The starting design is a nanobody that does not yet sit anywhere definite: its predicted complex shows no settled way of meeting the target, ribosome-binding factor A from the Parcubacteria group (possibly one domain of it). All structures and effects described here come from computation, and none from experiment.

Target: MHYRKEKLESLIGQLLSKEIVRTIETPDALITIINVSLDDKLETAKVYVEIFPDSRGKEVKKELKEKARALRHFLVKKINIRKVPDIVFK

Starting design: EVQLQASGGGLVQPGGSLRLSCAASGIVSSLYSTSWYRQAPGKQREVVATIKKSGTLLYQDSVEGRFTISRDMAKNTVYLQMNSLKPEDTAVYFCNALSLAGGVRFYWGQGTQVTVSS

Here is the predicted structure of the unmutated complex.
């Protein structure tokens, strides 16, 4: 299956938003994906997040970075492509 | 799919109180959270308070202890009770609903002006 860059960016955002809510529910923060940006080779996806309130931002972003491999594995199960991009939270 | 109606703004003296209302209609069962944002002249829009579907309440540090977000499930309405108002709370307030059904989707209400002035 082949995706244009923009369609893959949208799909990653949709899947990660739902999976983050399912697996990283924080009772003291709201995590929102605001943008996904793939490089031209489709090897790396920068996932831009906002975390509310601001005081929780550092800790929650650290948790997201620690779970990036597990979240990528989730994407491998959901997206039928040869190579799913690496996930980098910004 | 979801329509939001915000109301309750007005002019109040410092130390006063106002209650904002955000009534939701449409497919409200899909909403993950409802938030109040505000935008002062020349400033970027900022989130003030959030209520999640779970009942979790989140506040910006500058309003915690003064503002209370709540919800009436029967009326599909989210409230922002604003007490001990200060001139820096002056802004247009907007309600926002976040749905995760089919991806990240935001719905915005019309703004309501809050002015805190002597």
């Amino acid at each position: 299956m082949h995706y244009r860059k923009e369609k893959l960016e949208s799909l990653i955002g949709q899947l990660l938003s739902k999976e983050i809510v399912r697996t990283i529910e924080t009772p003291d923060a709201l995590i929102t994906i605001i943008n996904v940006s793939l490089d031209d080779k489709l090897e790396t996806a920068k996932v831009y997040v906002e975390i509310f309130p601001d005081s929780r931002g550092k800790e929650v972003k650290k948790e997201l970075k620690e779970k990036a491999r597990a979240l990528r594995h989730f994407l491998v199960k959901k997206i039928n492509i040869r190579k799913v991009p690496d996930i980098v939270f910004k | 799919e979801v329509q939001l109606q915000a109301s309750g703004g007005g002019l109040v003296q410092p130390g006063g109180s106002l209650r904002l209302s955000c009534a939701a209609s449409g497919i409200v069962s899909s909403l993950y959270s409802t938030s109040w944002y505000r935008q002062a002249p020349g400033k970027q829009r900022e989130v003030v308070a959030t209520i999640k579907k779970s009942g979790t309440l989140l506040y910006q540090d500058s309003v915690e202890g003064r503002f209370t977000i709540s919800r009436d499930m029967a009326k599909n309405t989210v409230y922002l009770q604003m007490n001990s108002l200060k001139p820096e709370d002056t802004a247009v307030y907007f309600c926002n609903a976040l749905s995760l059904a089919g991806g990240v989707r935001f719905y915005w209400g019309q703004g309501t002006q809050v002015t805190v002035s002597s």

Residues are numbered sequentially along each chain, not by an antibody scheme. Each trial mutates the baseline, meaning the best binder so far.

Problem: What do L58E in CDR2 and L100F in CDR3 do? Neither leucine has a known partner while the binder's position is undefined.

Solution: The variant is predicted to bind more weakly and is dropped. It too lacks a settled position, so contacts cannot explain the loss.

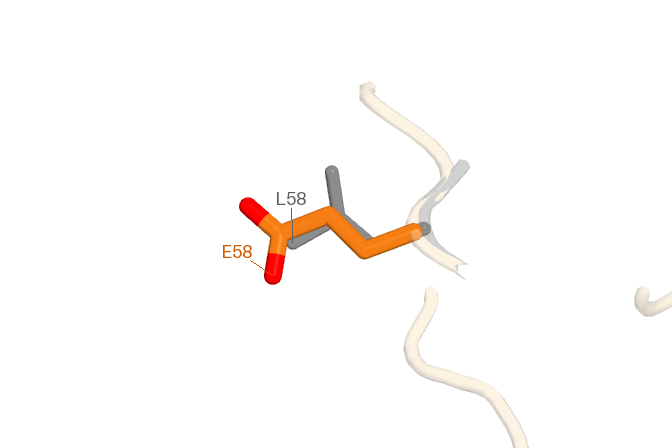
L58E, with the old binder laid onto the new pose and no target residue near enough to draw; close-ups show old side chains in gray, new ones in orange and target residues in blue. Dashes in these pictures mark polar contacts in a single prediction; the text counts only contacts that most of the models share.

Problem: Neither the binder's Lys52 in CDR2 nor its Leu100 has a defined contact. What follows from K52L with L100R?

Solution: Moving a positive charge between loops gives weaker predicted binding, again without a reliable placement. The baseline stays.

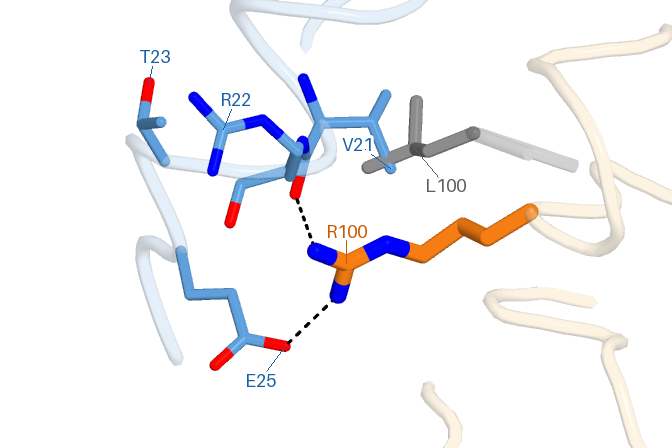
L100R near target Val21, Arg22, Thr23 and Glu25, with the old binder laid onto the new pose.

Problem: How does G102D, which puts an acid on a CDR3 glycine with no established partner, compare?

Solution: Predicted binding is about the same, and the mutation is not kept. The aspartate only grazes target Gln14, apparently too little to matter.

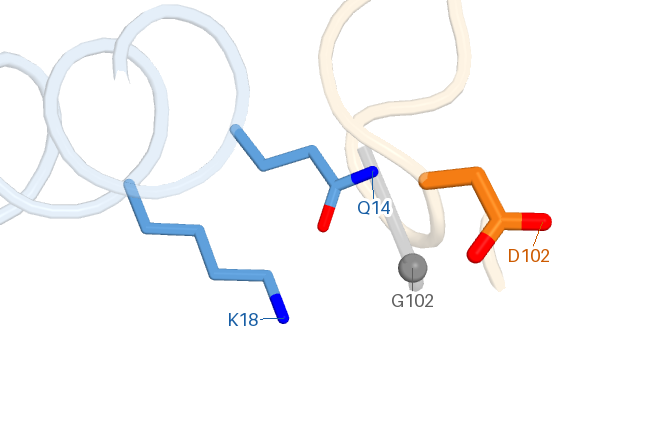
G102D with target Gln14 and Lys18.

Problem: What if L100A alone shortens the binder's still unplaced Leu100?

Solution: This design is expected to bind more weakly and is set aside. Leucine seems preferable here, though no dependable structure shows why.

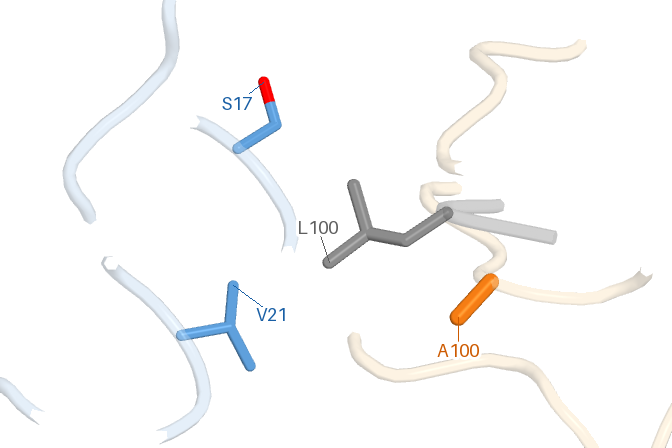
L100A with target Ser17 and Val21.

Problem: L58F and Y59F put phenylalanines at two CDR2 positions without assigned contacts. What is the effect?

Solution: The pair is predicted to bind more weakly and is discarded. The binder's position stays uncertain, leaving the cause open.

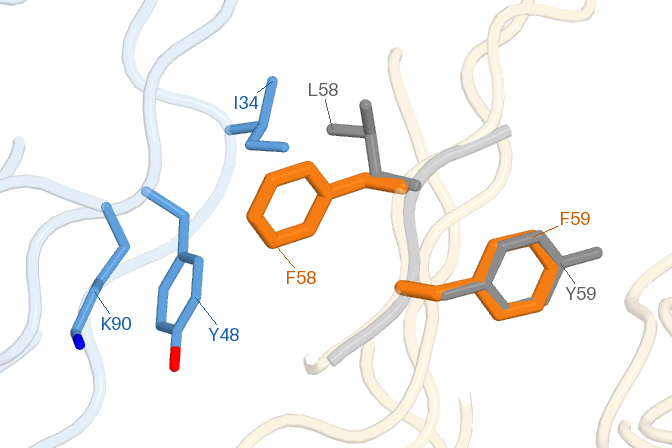
L58F and Y59F near target Ile34, Tyr48 and Lys90, with the old binder laid onto the new pose.

Problem: T56R adds an arginine to CDR2, and R105A removes one from CDR3. Neither original residue has a known contact. How does the design respond?

Solution: It is predicted to bind more tightly and becomes the baseline, now with a defined position. The binder's Arg56 lies against Pro27 and forms a salt bridge with Asp28 in a target loop, while its Ala105 makes no lasting contact. The charge pair plausibly anchors CDR2, but removing the other arginine may also help.

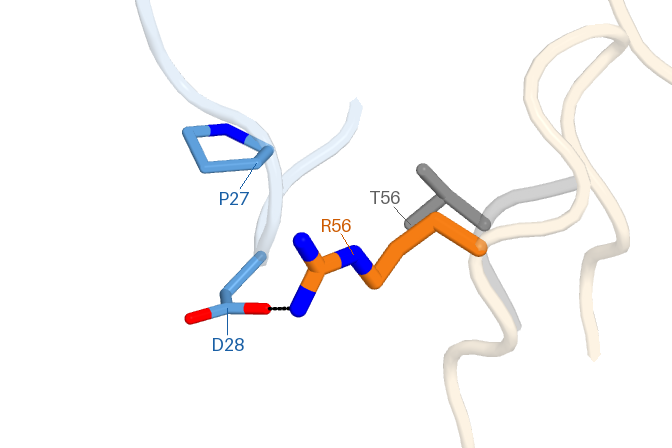
T56R with target Pro27 and Asp28.

Problem: The binder's Thr50 rests on target Phe52, its Gly102 brushes target Lys18, and its Gly103 skims target Gln14 and Lys18. What comes of T50D, G102Q and G103E?

Solution: The variant is predicted to bind far more weakly, loses its defined position and is dropped. Burying an aspartate against an aromatic ring could be costly, although either glycine replacement may contribute.

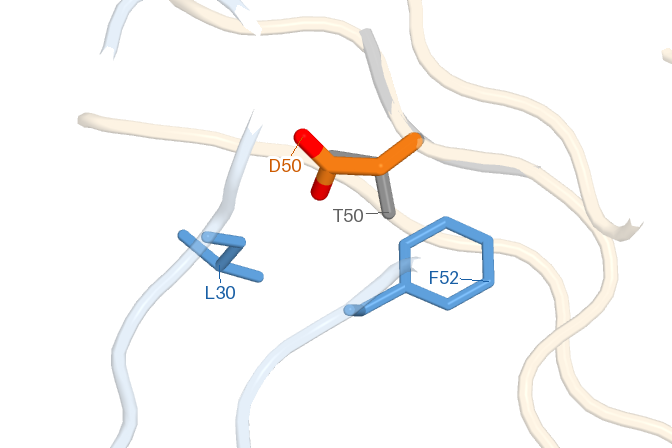
T50D with target Leu30 and Phe52, the variant laid onto the earlier design's pose.

Problem: Consider S33G, K52V and F106W. The binder's Ser33 in CDR1 lightly touches target Leu30, its Lys52 hydrogen-bonds to the backbone of target Thr26 and Ala29, and its Phe106 in CDR3 leans on target Thr32. What happens?

Solution: Predicted binding is much weaker, with no clear placement, so the baseline stands. Valine cannot supply lysine's side-chain hydrogen bonds, and tryptophan may crowd the target strand, but the effects cannot be separated.

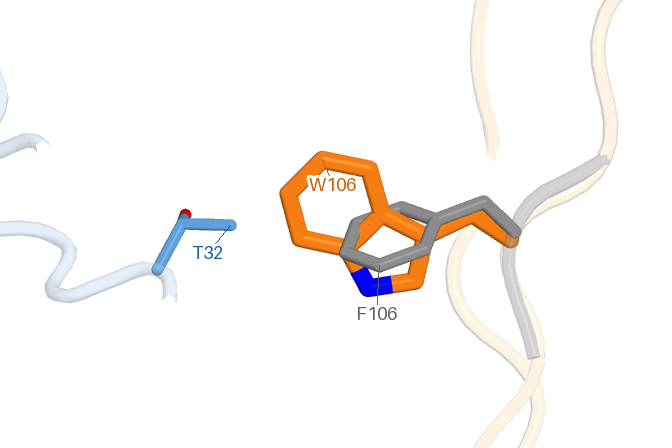
F106W with target Thr32, the variant laid onto the earlier design's pose.

Problem: The binder's Ala101 in CDR3 has no persistent contact with the target. Does A101G matter?

Solution: This single mutation is predicted to bind more tightly and is carried forward. The glycine makes no lasting contact either, but the binder's Val104 now presses against target Lys18. Glycine's backbone freedom probably lets the loop settle against the target helix.

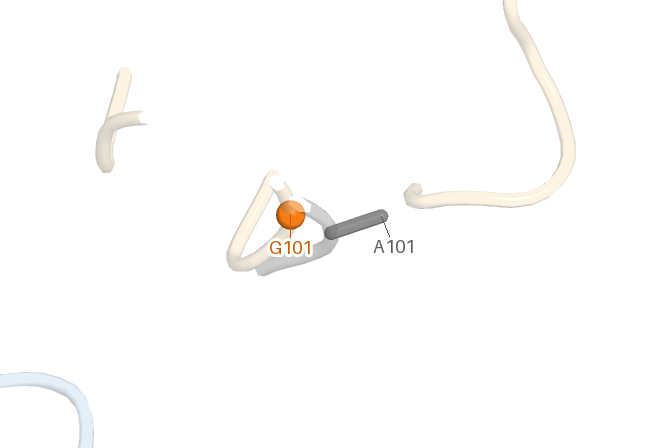
A101G, with no target residue close enough to draw.

Problem: The binder's Tyr59 grazes target Phe52 and Pro53. Its Leu100 rests on target Val21 and makes a backbone hydrogen bond to target Lys18. How do Y59S and L100N fare?

Solution: Together they are predicted to bind far more weakly and are not kept. The placement becomes uncertain. Both remove nonpolar surface, but neither can be singled out.

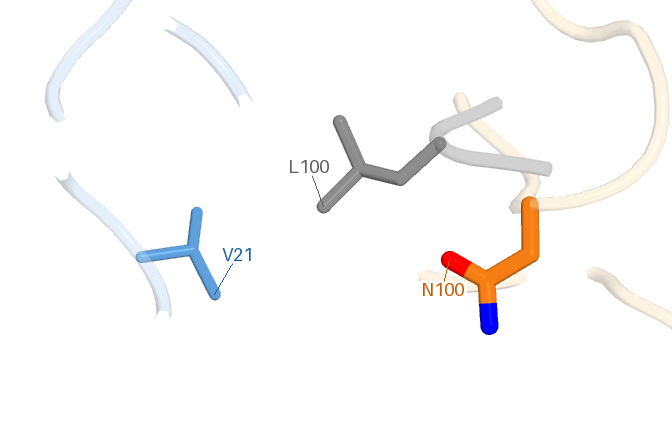
L100N with target Val21, the variant laid onto the earlier design's pose.

Problem: What about L58F with V104T? The binder's Leu58 nestles among target Asp28, Ala29, Leu30 and Phe52. Its Val104 lies along target Gln14, Ser17 and Lys18, with a backbone hydrogen bond to that glutamine.

Solution: Much weaker binding is predicted, the defined position disappears, and the baseline is unchanged. A rigid ring may not fit where leucine does, and threonine may disturb the valine's fit along the helix.

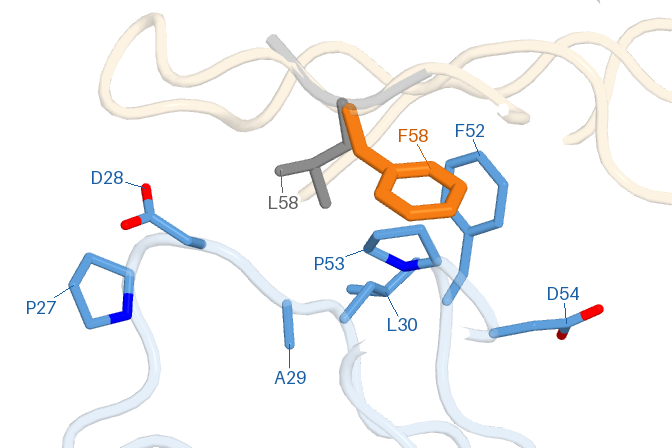
L58F with target Pro27, Asp28, Ala29, Leu30, Phe52, Pro53 and Asp54, the variant laid onto the earlier design's pose.

Problem: The binder's Tyr32 in CDR1 covers target Val21 and Leu30, and its Arg56 meets target Pro27 and pairs with Asp28. What do Y32S and R56Y bring?

Solution: The design is expected to bind far more weakly and is dropped. No reliable placement remains, plausibly because serine cannot cover the hydrophobic patch and tyrosine cannot form the salt bridge.

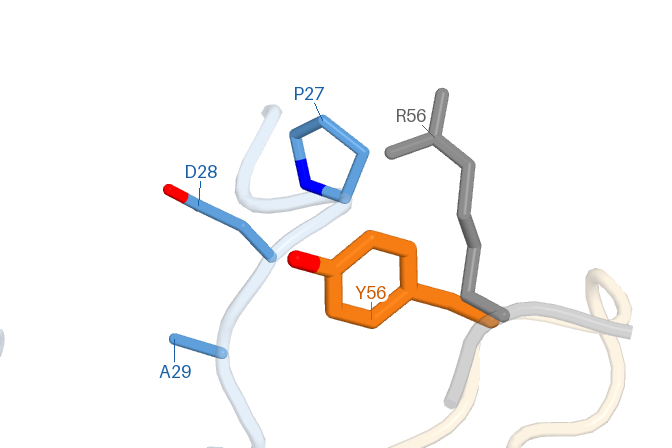
R56Y with target Pro27, Asp28 and Ala29.

Problem: Take R56P, G101D and V104L. The binder's Arg56 holds target Pro27 and Asp28, its Gly101 has no regular partner, and its Val104 lines target Gln14, Ser17 and Lys18. What results?

Solution: The trio is predicted to bind more weakly and is left behind. Proline touches target Pro27 and Asp28 without a salt bridge, and the aspartate finds no partner. Leucine meets target Ile33 instead of the helix, losing the backbone hydrogen bond to Gln14. Those missing polar links may explain the decline.

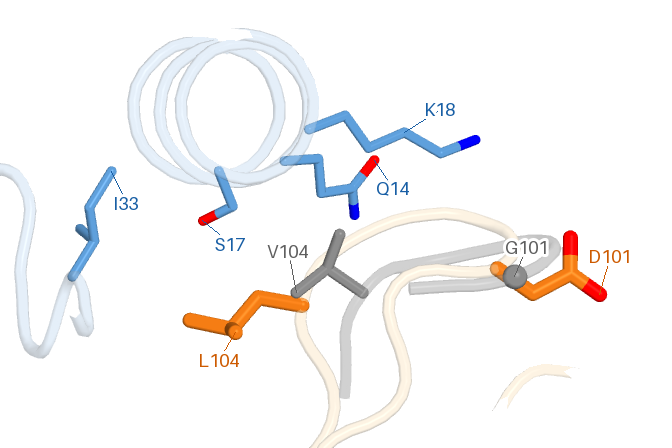
V104L and G101D with target Gln14, Ser17, Lys18 and Ile33.

Problem: The binder's Ser33 skims target Leu30, its Leu98 in CDR3 has no lasting contact, and its Gly102 makes a backbone hydrogen bond to target Lys18. Where do S33A, L98Y and G102E lead?

Solution: The variant is predicted to bind more tightly and becomes the baseline. Alanine sits against target Leu30, tyrosine reaches target Thr32, and glutamate keeps the backbone bond to target Lys18, although the binder's Leu100 loses its own. Better packing along the target strand is a likely reason, with the credit shared.

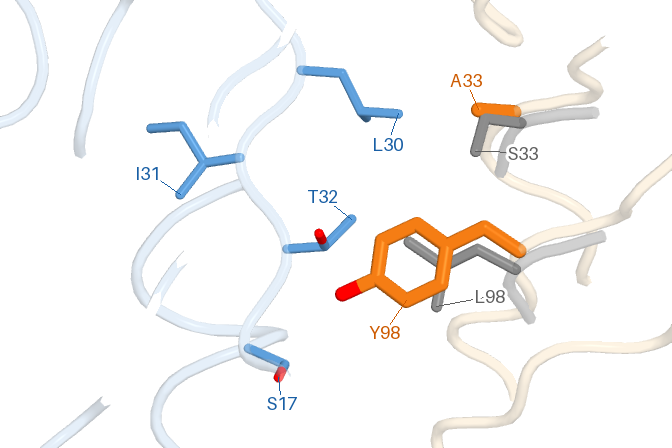
L98Y and S33A with target Ser17, Leu30, Ile31 and Thr32.

Problem: What is the effect of L100N and G103I, given that the binder's Leu100 rests on target Val21 and its Gly103 brushes target Gln14?

Solution: Tighter binding is predicted, and both are carried forward. Asparagine lies against target Lys18, while isoleucine makes no steady contact. Elsewhere, target Glu25 gains packing and a hydrogen bond from the binder's Tyr32, plus a salt bridge from its Lys52, suggesting a small shift in seating. L100N fared badly alongside Y59S in an earlier baseline, so its value may depend on context.

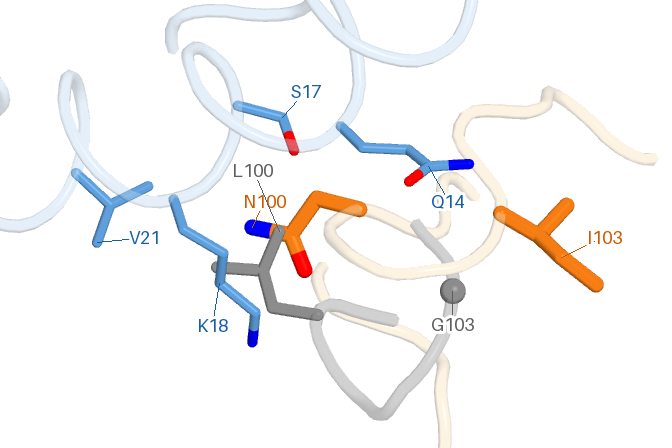
L100N and G103I with target Gln14, Ser17, Lys18 and Val21.

Problem: The binder's Tyr98 lies on target Thr32 and hydrogen-bonds to the backbone of target Ile33. Its Val104 now only grazes target Gly13, Gln14, Ser17 and Ile33. How do Y98L and V104L compare?

Solution: They are predicted to bind much more weakly, so the baseline holds. The binder's Leu98 just brushes target Leu30, and its Leu104 has no lasting partner. Its Ile103 gains contact with target Ile33, but the links to target Glu25 vanish. Losing tyrosine's reach and hydroxyl may unseat the binder, though V104L could contribute.

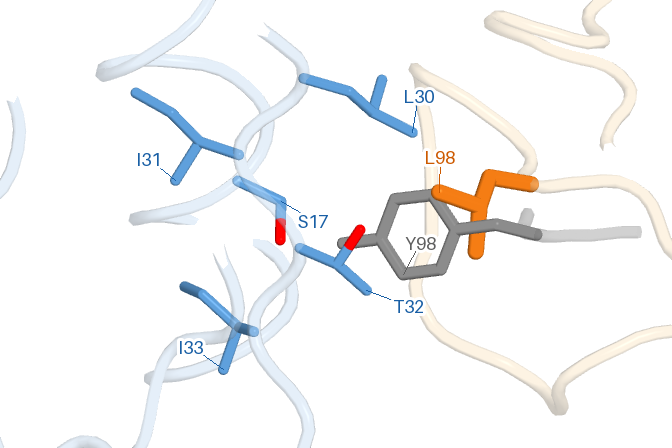
Y98L with target Ser17, Leu30, Ile31, Thr32 and Ile33.

Problem: What follows from Y32W, G101A and E102S? The binder's Tyr32 touches target Val21, Glu25 and Leu30 and hydrogen-bonds to that glutamate. Its Gly101 and Glu102 make backbone hydrogen bonds to target Ser17 and Gln14, respectively.

Solution: Predicted binding is far weaker, the placement is lost, and the variant is dropped. Tryptophan lacks tyrosine's hydroxyl, and alanine undoes a change that helped on its own, so several causes are plausible.

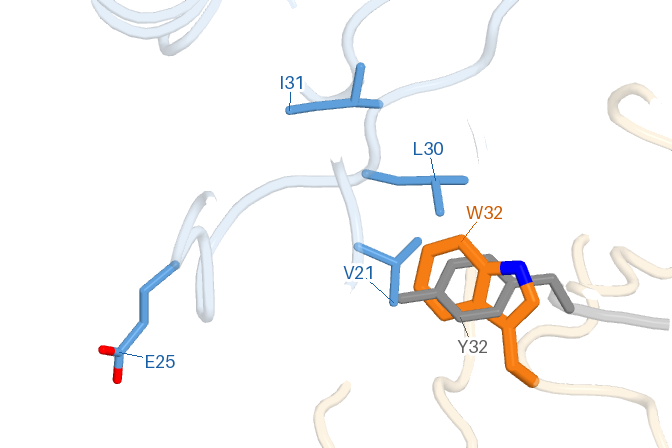
Y32W with target Val21, Glu25, Leu30 and Ile31.

Problem: The binder's Asn100 lies against target Lys18, and its Val104 lightly touches target Gly13, Gln14, Ser17 and Ile33. What do N100H and V104Y do?

Solution: The pair is predicted to bind far more weakly and is not kept. Histidine meets target Val21, and tyrosine reaches target Ser10, Gly13 and Ile33, but the binder's Tyr32 and Lys52 lose target Glu25. The larger rings may shift the binder, trading those polar links for less useful packing.

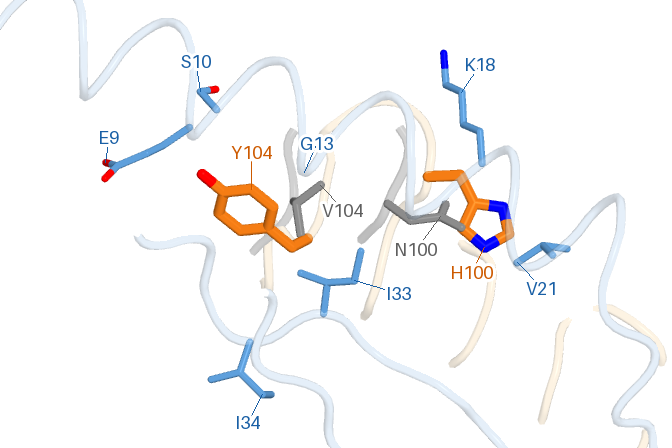
V104Y and N100H with target Glu9, Ser10, Gly13, Lys18, Val21, Ile33 and Ile34.

The best design overall carries S33A, T56R, L98Y, L100N, A101G, G102E, G103I and R105A. It has a well-defined modelled interface and is predicted to bind far more tightly than the start.

Final design: EVQLQASGGGLVQPGGSLRLSCAASGIVSSLYATSWYRQAPGKQREVVATIKKSGRLLYQDSVEGRFTISRDMAKNTVYLQMNSLKPEDTAVYFCNAYSNGEIVAFYWGQGTQVTVSS

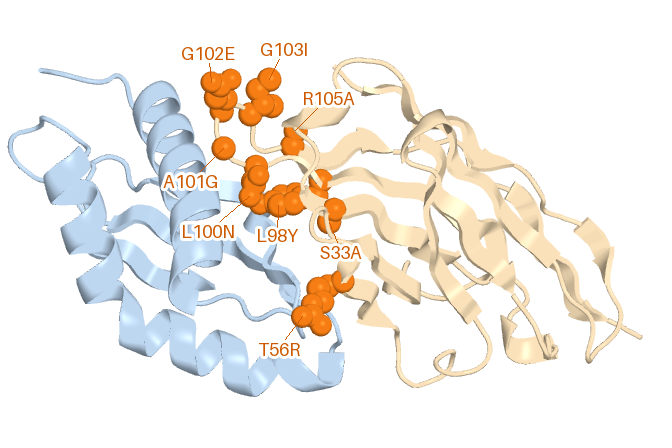
The whole final complex, with the target pale blue, the binder pale orange and side chains that differ from the start as orange spheres.

For this target, the predictions favor covering the surface around its Val21, Leu30 and Phe52 while satisfying nearby polar groups. In CDR1, that means Tyr32 to span target Val21 and Leu30 and hydrogen-bond to Glu25, beside a small Ala33. In CDR2, Lys52 pairs with target Glu25 and binds the adjoining loop's backbone, while Leu58 fits between that loop and target Phe52, which the binder's Val47, Thr50 and Gln60 also touch. The binder's Arg56 rests on target Pro27, though its earlier salt bridge is absent from the final model.

In CDR3, the predictions favor aromatic Tyr98 and Phe106 along the target strand from Thr32 to Ile34, with the tyrosine bonding to its backbone. Against the target helix, they favor a compact Asn100, a flexible Gly101, and backbone hydrogen bonds from Gly101 and Glu102.

They disfavor an acid at binder position 50, a ring at 58, replacing Tyr32, Lys52, Arg56, Tyr98 or Val104, and adding bulk at the cost of the links to target Glu25. These warnings come from combined mutations, so each is tentative. Only glycine at binder position 101 shows a predicted gain in isolation.